# Shaping an antibody interface for a DUF2283 protein

The target is a DUF2283 domain-containing protein from Actinomycetes.

Target sequence: MQISYDAPADAAYIRLGGPLTPGQASQQLHSIQTPGGRGEITLDFDDAGHLLGVEVLSASAVLSPEVLAAATALD

Starting antibody Fv, with heavy (HC) and light (LC) chains each numbered sequentially: VH: QVQLVQSGAEVKKPGASVKVSCKAFGYTLTGRGTHWVRQAPGQGLEWVGWINETFGIPNYAQKFQGRVTMTRDTSISTAYMELSRLRSDDTAVYYCARLPTPTNLEDIWGQGTMVTVSS VL: DIQMTQSPSSVSASVGDRVTIACRASESVLNRLNWYQQRPGKAPQLLIYAASTLASGVPSRFSGSGSGTDFTLTINSLQPEDFATYYCQQGLLVPLTFGGGTKLEIK

Co-folded model of the target and the binder:
């Protein structure tokens, strides 16, 4: 399980397994609002309905500073 | 004054490929995605797929799986849709769009790109 | 995939009329149902977000209601600029899907 963070976009990805291949994330629960409207989450699933990862927008408002500090920088 | 500007009309023969570009102006990409929606002449809207600009993860409608590729180049704020093995029933206007989300209710549509597939 | 069914496929009405358009989803989309307006030769434009929230600049004569699988768009006191095609779209489950459209024509 690995967390990556793109600070310019303020977006994070929580990956449960290895890097996703094209087409592996075939289903999503799209743009779920977080409590208080602070950000949004998208849940990525494979064809079998297994959770592959979590997309987090407005990540600095949704994830704790400790979680973000442990994340791997994107780019 | 946010806008999406698409590449120009294309005429293709069956079996060819087309690549449509969609360039964003007037704001920084912030993890929203680029959606692609097509409309055949006299027909309704059909979602083709989308790509998350930050993570580069695309998702496609089932009927296009294996023929469509969506990519983006964040350095020039541009998304692309490539459709291969074209058929006459792929003739349509192809739109790129930013669709609304809970944190940003504004939609933005490109002007559309007419793709005509004829022998 | 979630199938979206609109009815009617077309409607003829006069300026000043009240029109109601229905959209049904094949499974619950919660409140994640959007309505778009498309004028001839133009790109679609968001009209209503999340079943009932009007997009910026949309006149109050437009309203949306419903949740789960059954949704309606209502236009009170039609104006000449309202003669267009209307699409519902579910935004909950990717692949996202549109309804077949409802063409609103002048009588």
């Amino acid at each position: 399980m690995q967390i990556s963070y793109d600070a310019p976009a303020d977006a994070a990805y929580i990956r449960l397994g290895g890097p996703l291949t094209p087409g592996q994330a075939s289903q999503q629960l799209h743009s779920i609002q977080t409590p208080g409207g602070r950000g949004e989450i998208t849940l990525d699933f494979d064809d079998a309905g297994h959770l592959l990862g979590v997309e987090v927008l407005s990540a600095s408002a949704v994830l704790s500073p400790e979680v973000l500090a442990a994340a791997t920088a994107l780019d | 004054q946010v806008q999406l500007v698409q590449s120009g009309a294309e005429v293709k023969k069956p079996g060819a490929s087309v690549k449509v570009s969609c360039k964003a102006f007037g704001y920084t990409l912030t993890g929203r995605g680029t959606h692609w929606v097509r409309q055949a002449p006299g027909q309704g809207l059909e979602w083709v797929g989308w790509i998350n600009e930050t993570f580069g993860i695309p998702n496609y409608a089932q009927k296009f799986q294996g023929r469509v590729t969506m990519t983006r180049d964040t350095s020039i704020s541009t998304a692309y849709m490539e459709l291969s093995r074209l058929r006459s029933d792929d003739t349509a206007v192809y739109y790129c769009a930013r669709l609304p989300t809970p944190t940003n209710l504004e939609d933005i549509w490109g002007q559309g790109t007419m793709v005509t597939v004829s022998s | 995939d979630i199938q979206m069914t609109q009815s009617p496929s077309s409607v003829s009405a006069s300026v000043g009329d009240r029109v109601t358009i229905a959209c049904r989803a094949s499974e619950s989309v919660l409140n994640r149902l959007n309505w778009y307006q498309q004028r001839p030769g133009k790109a679609p434009q968001l009209l209503i977000y999340a079943a009932s929230t009007l997009a910026s600049g949309v006149p109050s004569r437009f309203s949306g209601s419903g949740s789960g699988t059954d949704f309606t768009l209502t236009i009170n006191s039609l104006q000449p600029e309202d003669f267009a095609t209307y699409y519902c779209q579910q935004g909950l489950l990717v692949p996202l899907t549109f309804g077949g459209g409802t063409k609103l024509e002048i009588k």

All structures and binding changes here are computed predictions, unconfirmed by measurement.

## The heavy-chain loops

Problem 1. Would the HC Thr30Asp variant be preferred over the starting design, our first reference?

Solution. No; neither is predicted to bind better, so the reference stays. In CDR-H1, threonine only grazes target Ala9, and aspartate only grazes target Leu57. HC Leu29 gains packing against target Ala9, while HC Phe55 and LC Arg32 each lose some elsewhere.

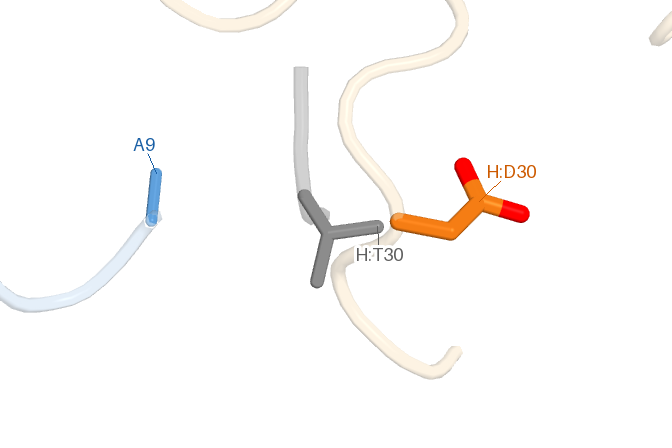
HC Thr30Asp near target Ala9, with the old side chain gray, the new one orange and the target blue. These views use one predicted model apiece and draw its polar contacts as dashes; only those that persist from model to model count as bonds in the text.

Problem 2. Is binding gained or reduced with HC Thr54Val plus HC Thr103Ser?

Solution. Gained, by prediction, and this pair becomes the reference. In CDR-H2, valine replaces a hydroxyl with a methyl, keeping contact with target Asp6 and adding nonpolar Ala9. In CDR-H3, serine retains a side-chain hydrogen bond to target Glu40 but gives up the backbone bond and the packing against target Gly39. The HC Pro102 backbone also bonds to target Gln33. Neither mutation can be credited alone.

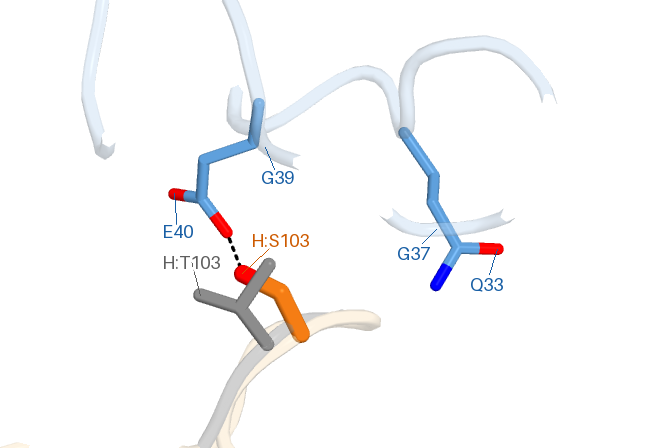
HC Thr103Ser beside target Gln33, Gly39 and Glu40.

Problem 3. Is HC His35Leu affinity-enhancing, affinity-reducing or affinity-neutral?

Solution. Affinity-reducing in the model, so histidine stays. This CDR-H1 residue brushes target His30, whereas leucine makes no lasting contact. HC Trp50 loses its hold on target Gln28, and HC Val54 loses target Ala9, although other CDR-H2 contacts appear. The histidine may help position its neighbours.

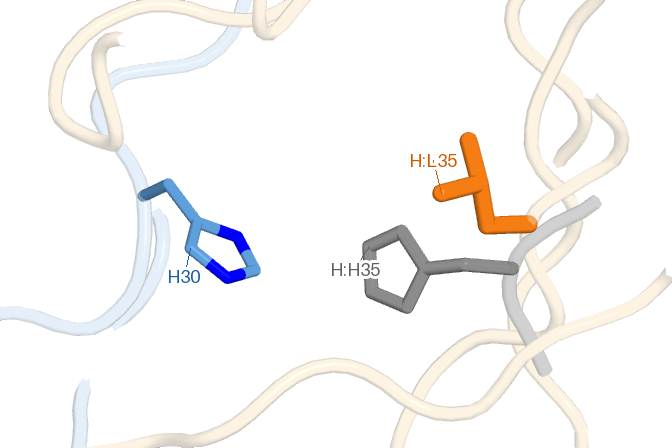
HC His35Leu near target His30.

Problem 4. How is binding affected by HC Val54Tyr?

Solution. Hardly at all, by prediction, and valine stays. The ring keeps target Ala9 and trades Asp6 for Ala11 and Leu57. There seems to be room for bulk here, but no reward.

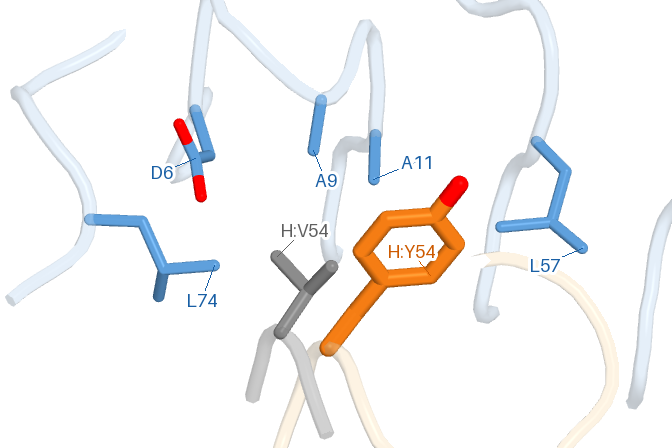
HC Val54Tyr among target Asp6, Ala9, Ala11 and Leu57.

Problem 5. Which word fits the HC Ser103His variant's binding: stronger or weaker?

Solution. Weaker, as computed, so serine stays. Histidine bonds to target Ser58 and, through its backbone, to target Glu40, but the side-chain bond to that glutamate disappears. So does the bond from HC Pro102 to target Gln33. A small hydroxyl probably suits the carboxylate better than a bulky ring does.

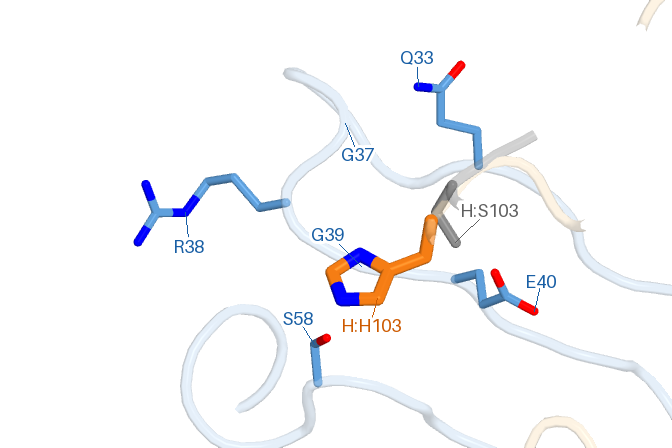
HC Ser103His with target Gln33, Glu40 and Ser58.

Problem 6. Does the HC Thr30Tyr variant bind more tightly than the reference?

Solution. No, predicted binding is essentially unchanged, and threonine stays. Tyrosine turns glancing contacts with target Ala9, Ala11 and Leu57 into packing against Ala9, perhaps too small a surface to matter.

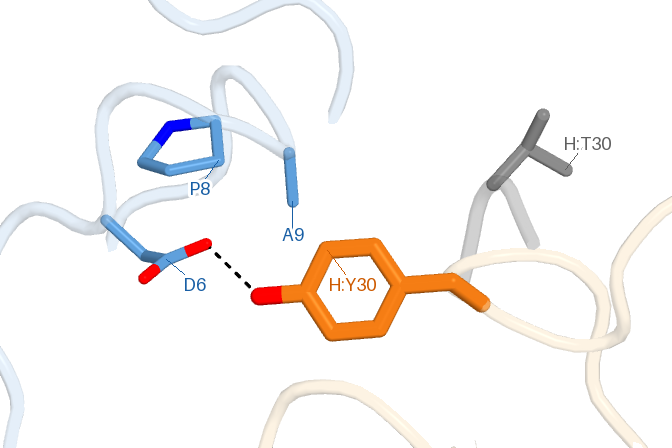
HC Thr30Tyr near target Asp6, Pro8 and Ala9, with the old binder laid onto the new pose.

## CDR-H3 and the light chain

Problem 7. Would HC Thr101Lys with LC Leu93Met be preferred over the reference?

Solution. No; the predictions are about level, and neither mutation is kept. Lysine replaces threonine's hydrogen bond to target Glu40 with a salt bridge. In CDR-L3, methionine settles against target Gln28 and Leu29, which leucine only skims, while HC Pro102 loses target Ser31. The cost of stripping water from charged groups may offset the new attraction.

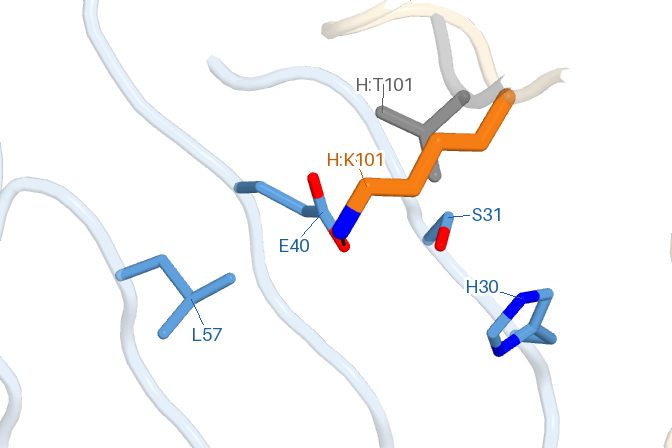
HC Thr101Lys beside target Ser31 and Glu40.

Problem 8. Is binding gained or reduced with LC Leu30Gly?

Solution. Neither, in the model, so leucine stays. This CDR-L1 position makes no steady target contact with either residue, which probably explains why its side chain is dispensable.

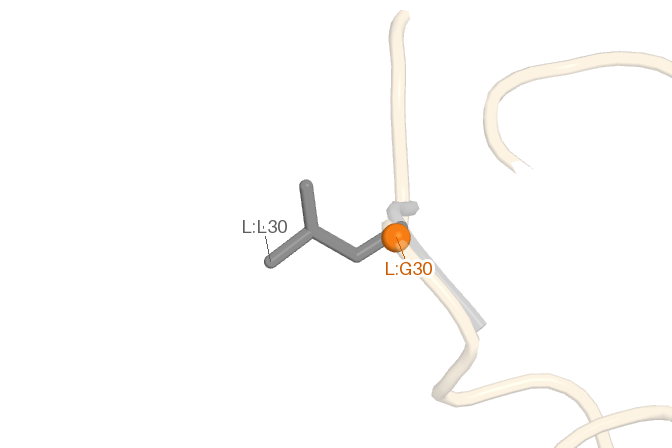
LC Leu30Gly, with no target residue close enough to draw.

Problem 9. Is HC Thr30Ala with HC Thr101Asn affinity-enhancing, affinity-reducing or affinity-neutral?

Solution. Affinity-reducing, by prediction, and both are dropped. Alanine rests against target Ala9. Asparagine keeps target Ser31 but loses the bond to Glu40, which both threonine and lysine engage. That loss is a plausible cause, though the mutations are not tested separately.

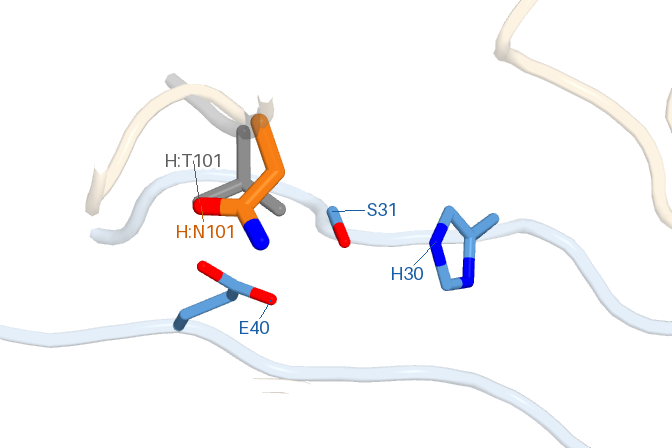
HC Thr101Asn with target His30, Ser31 and Glu40.

## CDR-H1, CDR-H2 and CDR-L3

Problem 10. How is binding affected by HC Phe55Trp?

Solution. Very little, as computed, and phenylalanine stays. Its CDR-H2 ring lies against target Ala11, Ala12, Tyr13 and Leu74, and tryptophan extends that patch to Ser4 and Tyr5. Meanwhile HC Val54 shifts from target Ala9 to Ala11, and HC Pro102 loses its bond to target Gln33. Gains and losses may cancel.

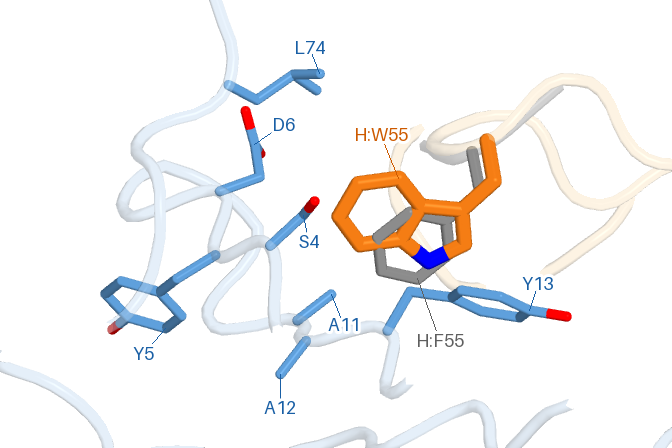
HC Phe55Trp among target Ser4, Tyr5, Ala11, Ala12, Tyr13 and Leu74.

Problem 11. Is the HC Leu29Ile variant's binding stronger or weaker?

Solution. Neither; it is predicted to be about equal, so leucine stays. Leucine skims target Pro8 and Ala9, and its isomer skims only Ala9. Moving a branch at this CDR-H1 fringe apparently matters little.

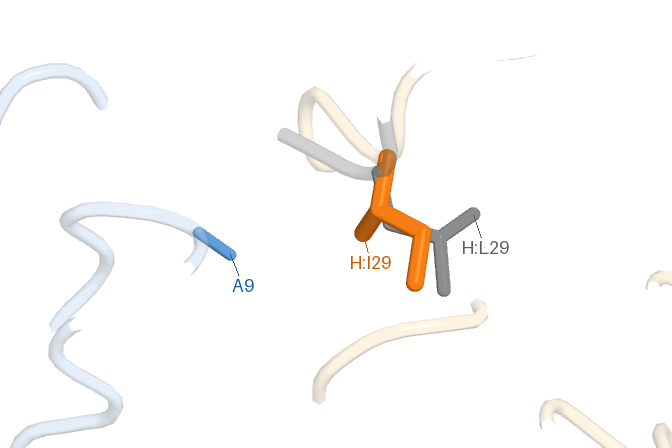
HC Leu29Ile near target Ala9.

Problem 12. Does HC Phe55Asn with LC Gly91Asp bind more tightly than the reference?

Solution. No; predicted binding is weaker, and both are discarded. The variant cannot be placed reliably on the target, so its contacts are unknown. Removing the aromatic ring could cost hydrophobic packing, and adding a charged side chain where CDR-L3 approaches target His30 could crowd the interface. Either or both may be responsible.

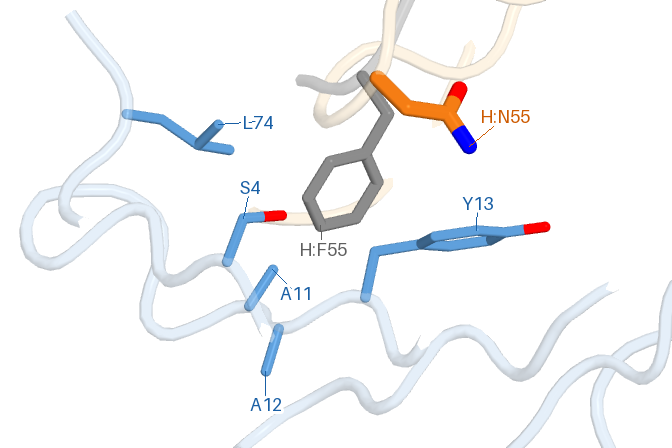
HC Phe55Asn with target Ala11, Ala12, Tyr13 and Leu74.

Problem 13. Would HC Gly31Val with HC Val54Ile be preferred over the reference?

Solution. No; neither design is expected to bind better, so the reference stands. HC position 31 loses a faint contact with target Leu57. Isoleucine keeps target Ala9 and exchanges Asp6 for Ala11, much as tyrosine does in round 4.

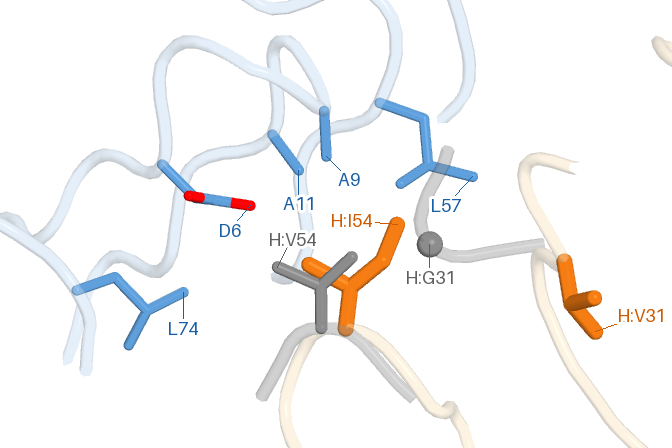
HC Val54Ile and HC Gly31Val with target Asp6, Ala9, Ala11 and Leu57.

Problem 14. Is binding gained or reduced with HC Thr30Arg?

Solution. Neither, by prediction, and threonine stays. Arginine gives up threonine's glancing contacts and finds no stable partner. With acidic, aromatic and basic replacements all making little difference, this position looks peripheral.

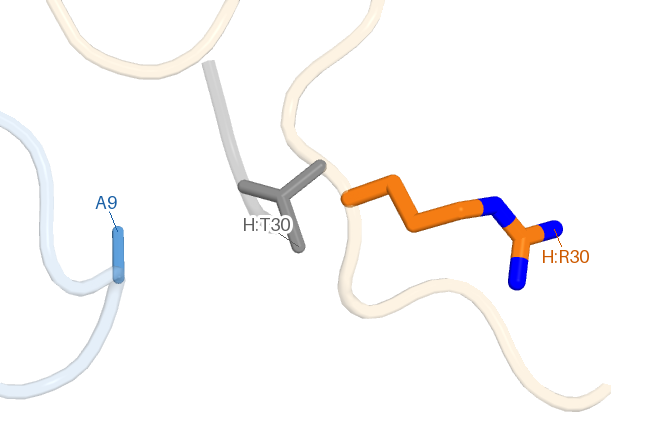
HC Thr30Arg near target Ala9.

Problem 15. Is HC Asn52Ile with HC Val54Tyr affinity-enhancing, affinity-reducing or affinity-neutral?

Solution. Affinity-reducing in the model, so neither is kept. Tyrosine repeats its contacts from round 4, where it is neutral alone, which points to HC Asn52Ile. Asparagine hydrogen-bonds to target Glu55, while nonpolar isoleucine cannot and scarcely reaches it. A new backbone bond from LC Gly91 to target His30 apparently fails to compensate.

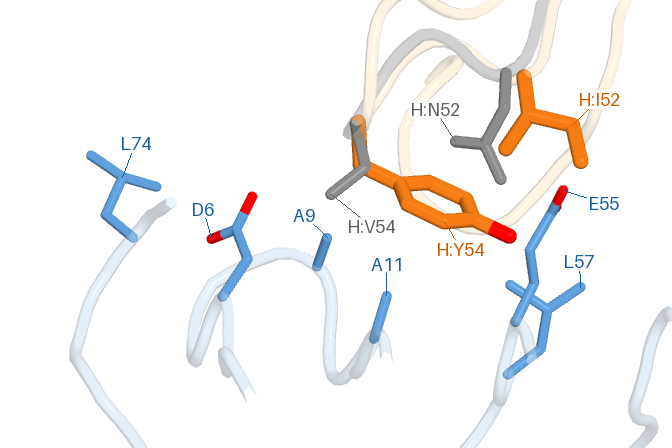
HC Val54Tyr and HC Asn52Ile with target Ala9, Ala11, Glu55 and Leu57.

Problem 16. How is binding affected by HC Gly31Asp with LC Leu93Met?

Solution. It isn't, really, according to the prediction, and the reference stands. Aspartate loses glycine's light touch on target Leu57, while methionine again lies against target Gln28 and Leu29. HC Pro102 loses target Ser31, and HC Thr101 loses its bond to target Glu40, so that bond alone may not explain round 9.

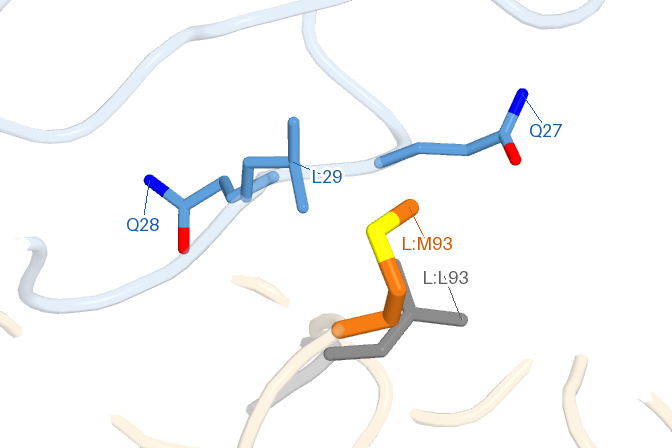
LC Leu93Met beside target Gln27, Gln28 and Leu29.

Problem 17. Is the HC Trp50Asn variant's binding stronger or weaker?

Solution. Far stronger, by prediction, and it becomes the reference. Asparagine preserves this CDR-H2 position's hydrogen bond to target Gln28 while shedding the ring's packing against Gln28 and His30. HC Asn52 and HC Ile57 now press against target Glu55, and the isoleucine also reaches target Leu20. HC Val54 loses target Ala9, and HC Asn59 loses its bonds to target Ala25 and Gln28. A smaller polar residue may let the loop seat more comfortably, though the contacts alone do not explain so large a gain.

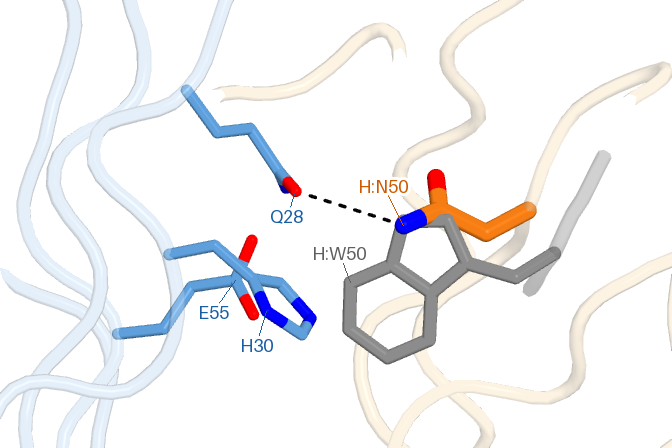
HC Trp50Asn with target Gln28, His30 and Glu55.

## The whole interface

The best design carries HC Trp50Asn, HC Thr54Val and HC Thr103Ser. It is predicted to bind far better than the start, with a confidently modelled interface.

Final sequence: VH: QVQLVQSGAEVKKPGASVKVSCKAFGYTLTGRGTHWVRQAPGQGLEWVGNINEVFGIPNYAQKFQGRVTMTRDTSISTAYMELSRLRSDDTAVYYCARLPTPSNLEDIWGQGTMVTVSS VL: DIQMTQSPSSVSASVGDRVTIACRASESVLNRLNWYQQRPGKAPQLLIYAASTLASGVPSRFSGSGSGTDFTLTINSLQPEDFATYYCQQGLLVPLTFGGGTKLEIK

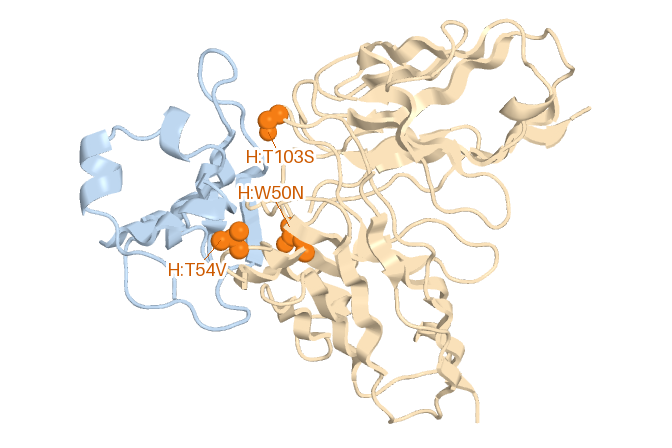
The final complex, with the target pale blue, the binder pale orange and the mutated side chains as orange spheres.

In CDR-H2, the predictions favor asparagine at HC 50 and HC 52, hydrogen-bonding to target Gln28 and Glu55 respectively. They support an aromatic ring at HC 55 against target Ala11, Ala12, Tyr13 and Leu74. Valine suffices at HC 54, where larger residues bring no predicted benefit.

In CDR-H3, they favor a small hydroxyl at HC 103 facing target Glu40, with threonine or lysine at HC 101. The modelled light chain holds target Gln28 through Ser31 using backbone bonds from LC Gly91, Leu92 and Val94, along with the side chain of LC Arg32.

The predictions argue against leucine at HC 35, histidine at HC 103 and probably isoleucine at HC 52. They also disfavor two pairs: HC Phe55Asn with LC Gly91Asp, and HC Thr30Ala with HC Thr101Asn. Mutations tried at the fringe, HC 29 to 31 and LC 30, bring no predicted gain. Overall, the predictions favor compact hydrogen-bonding partners beside an aromatic contact over added bulk.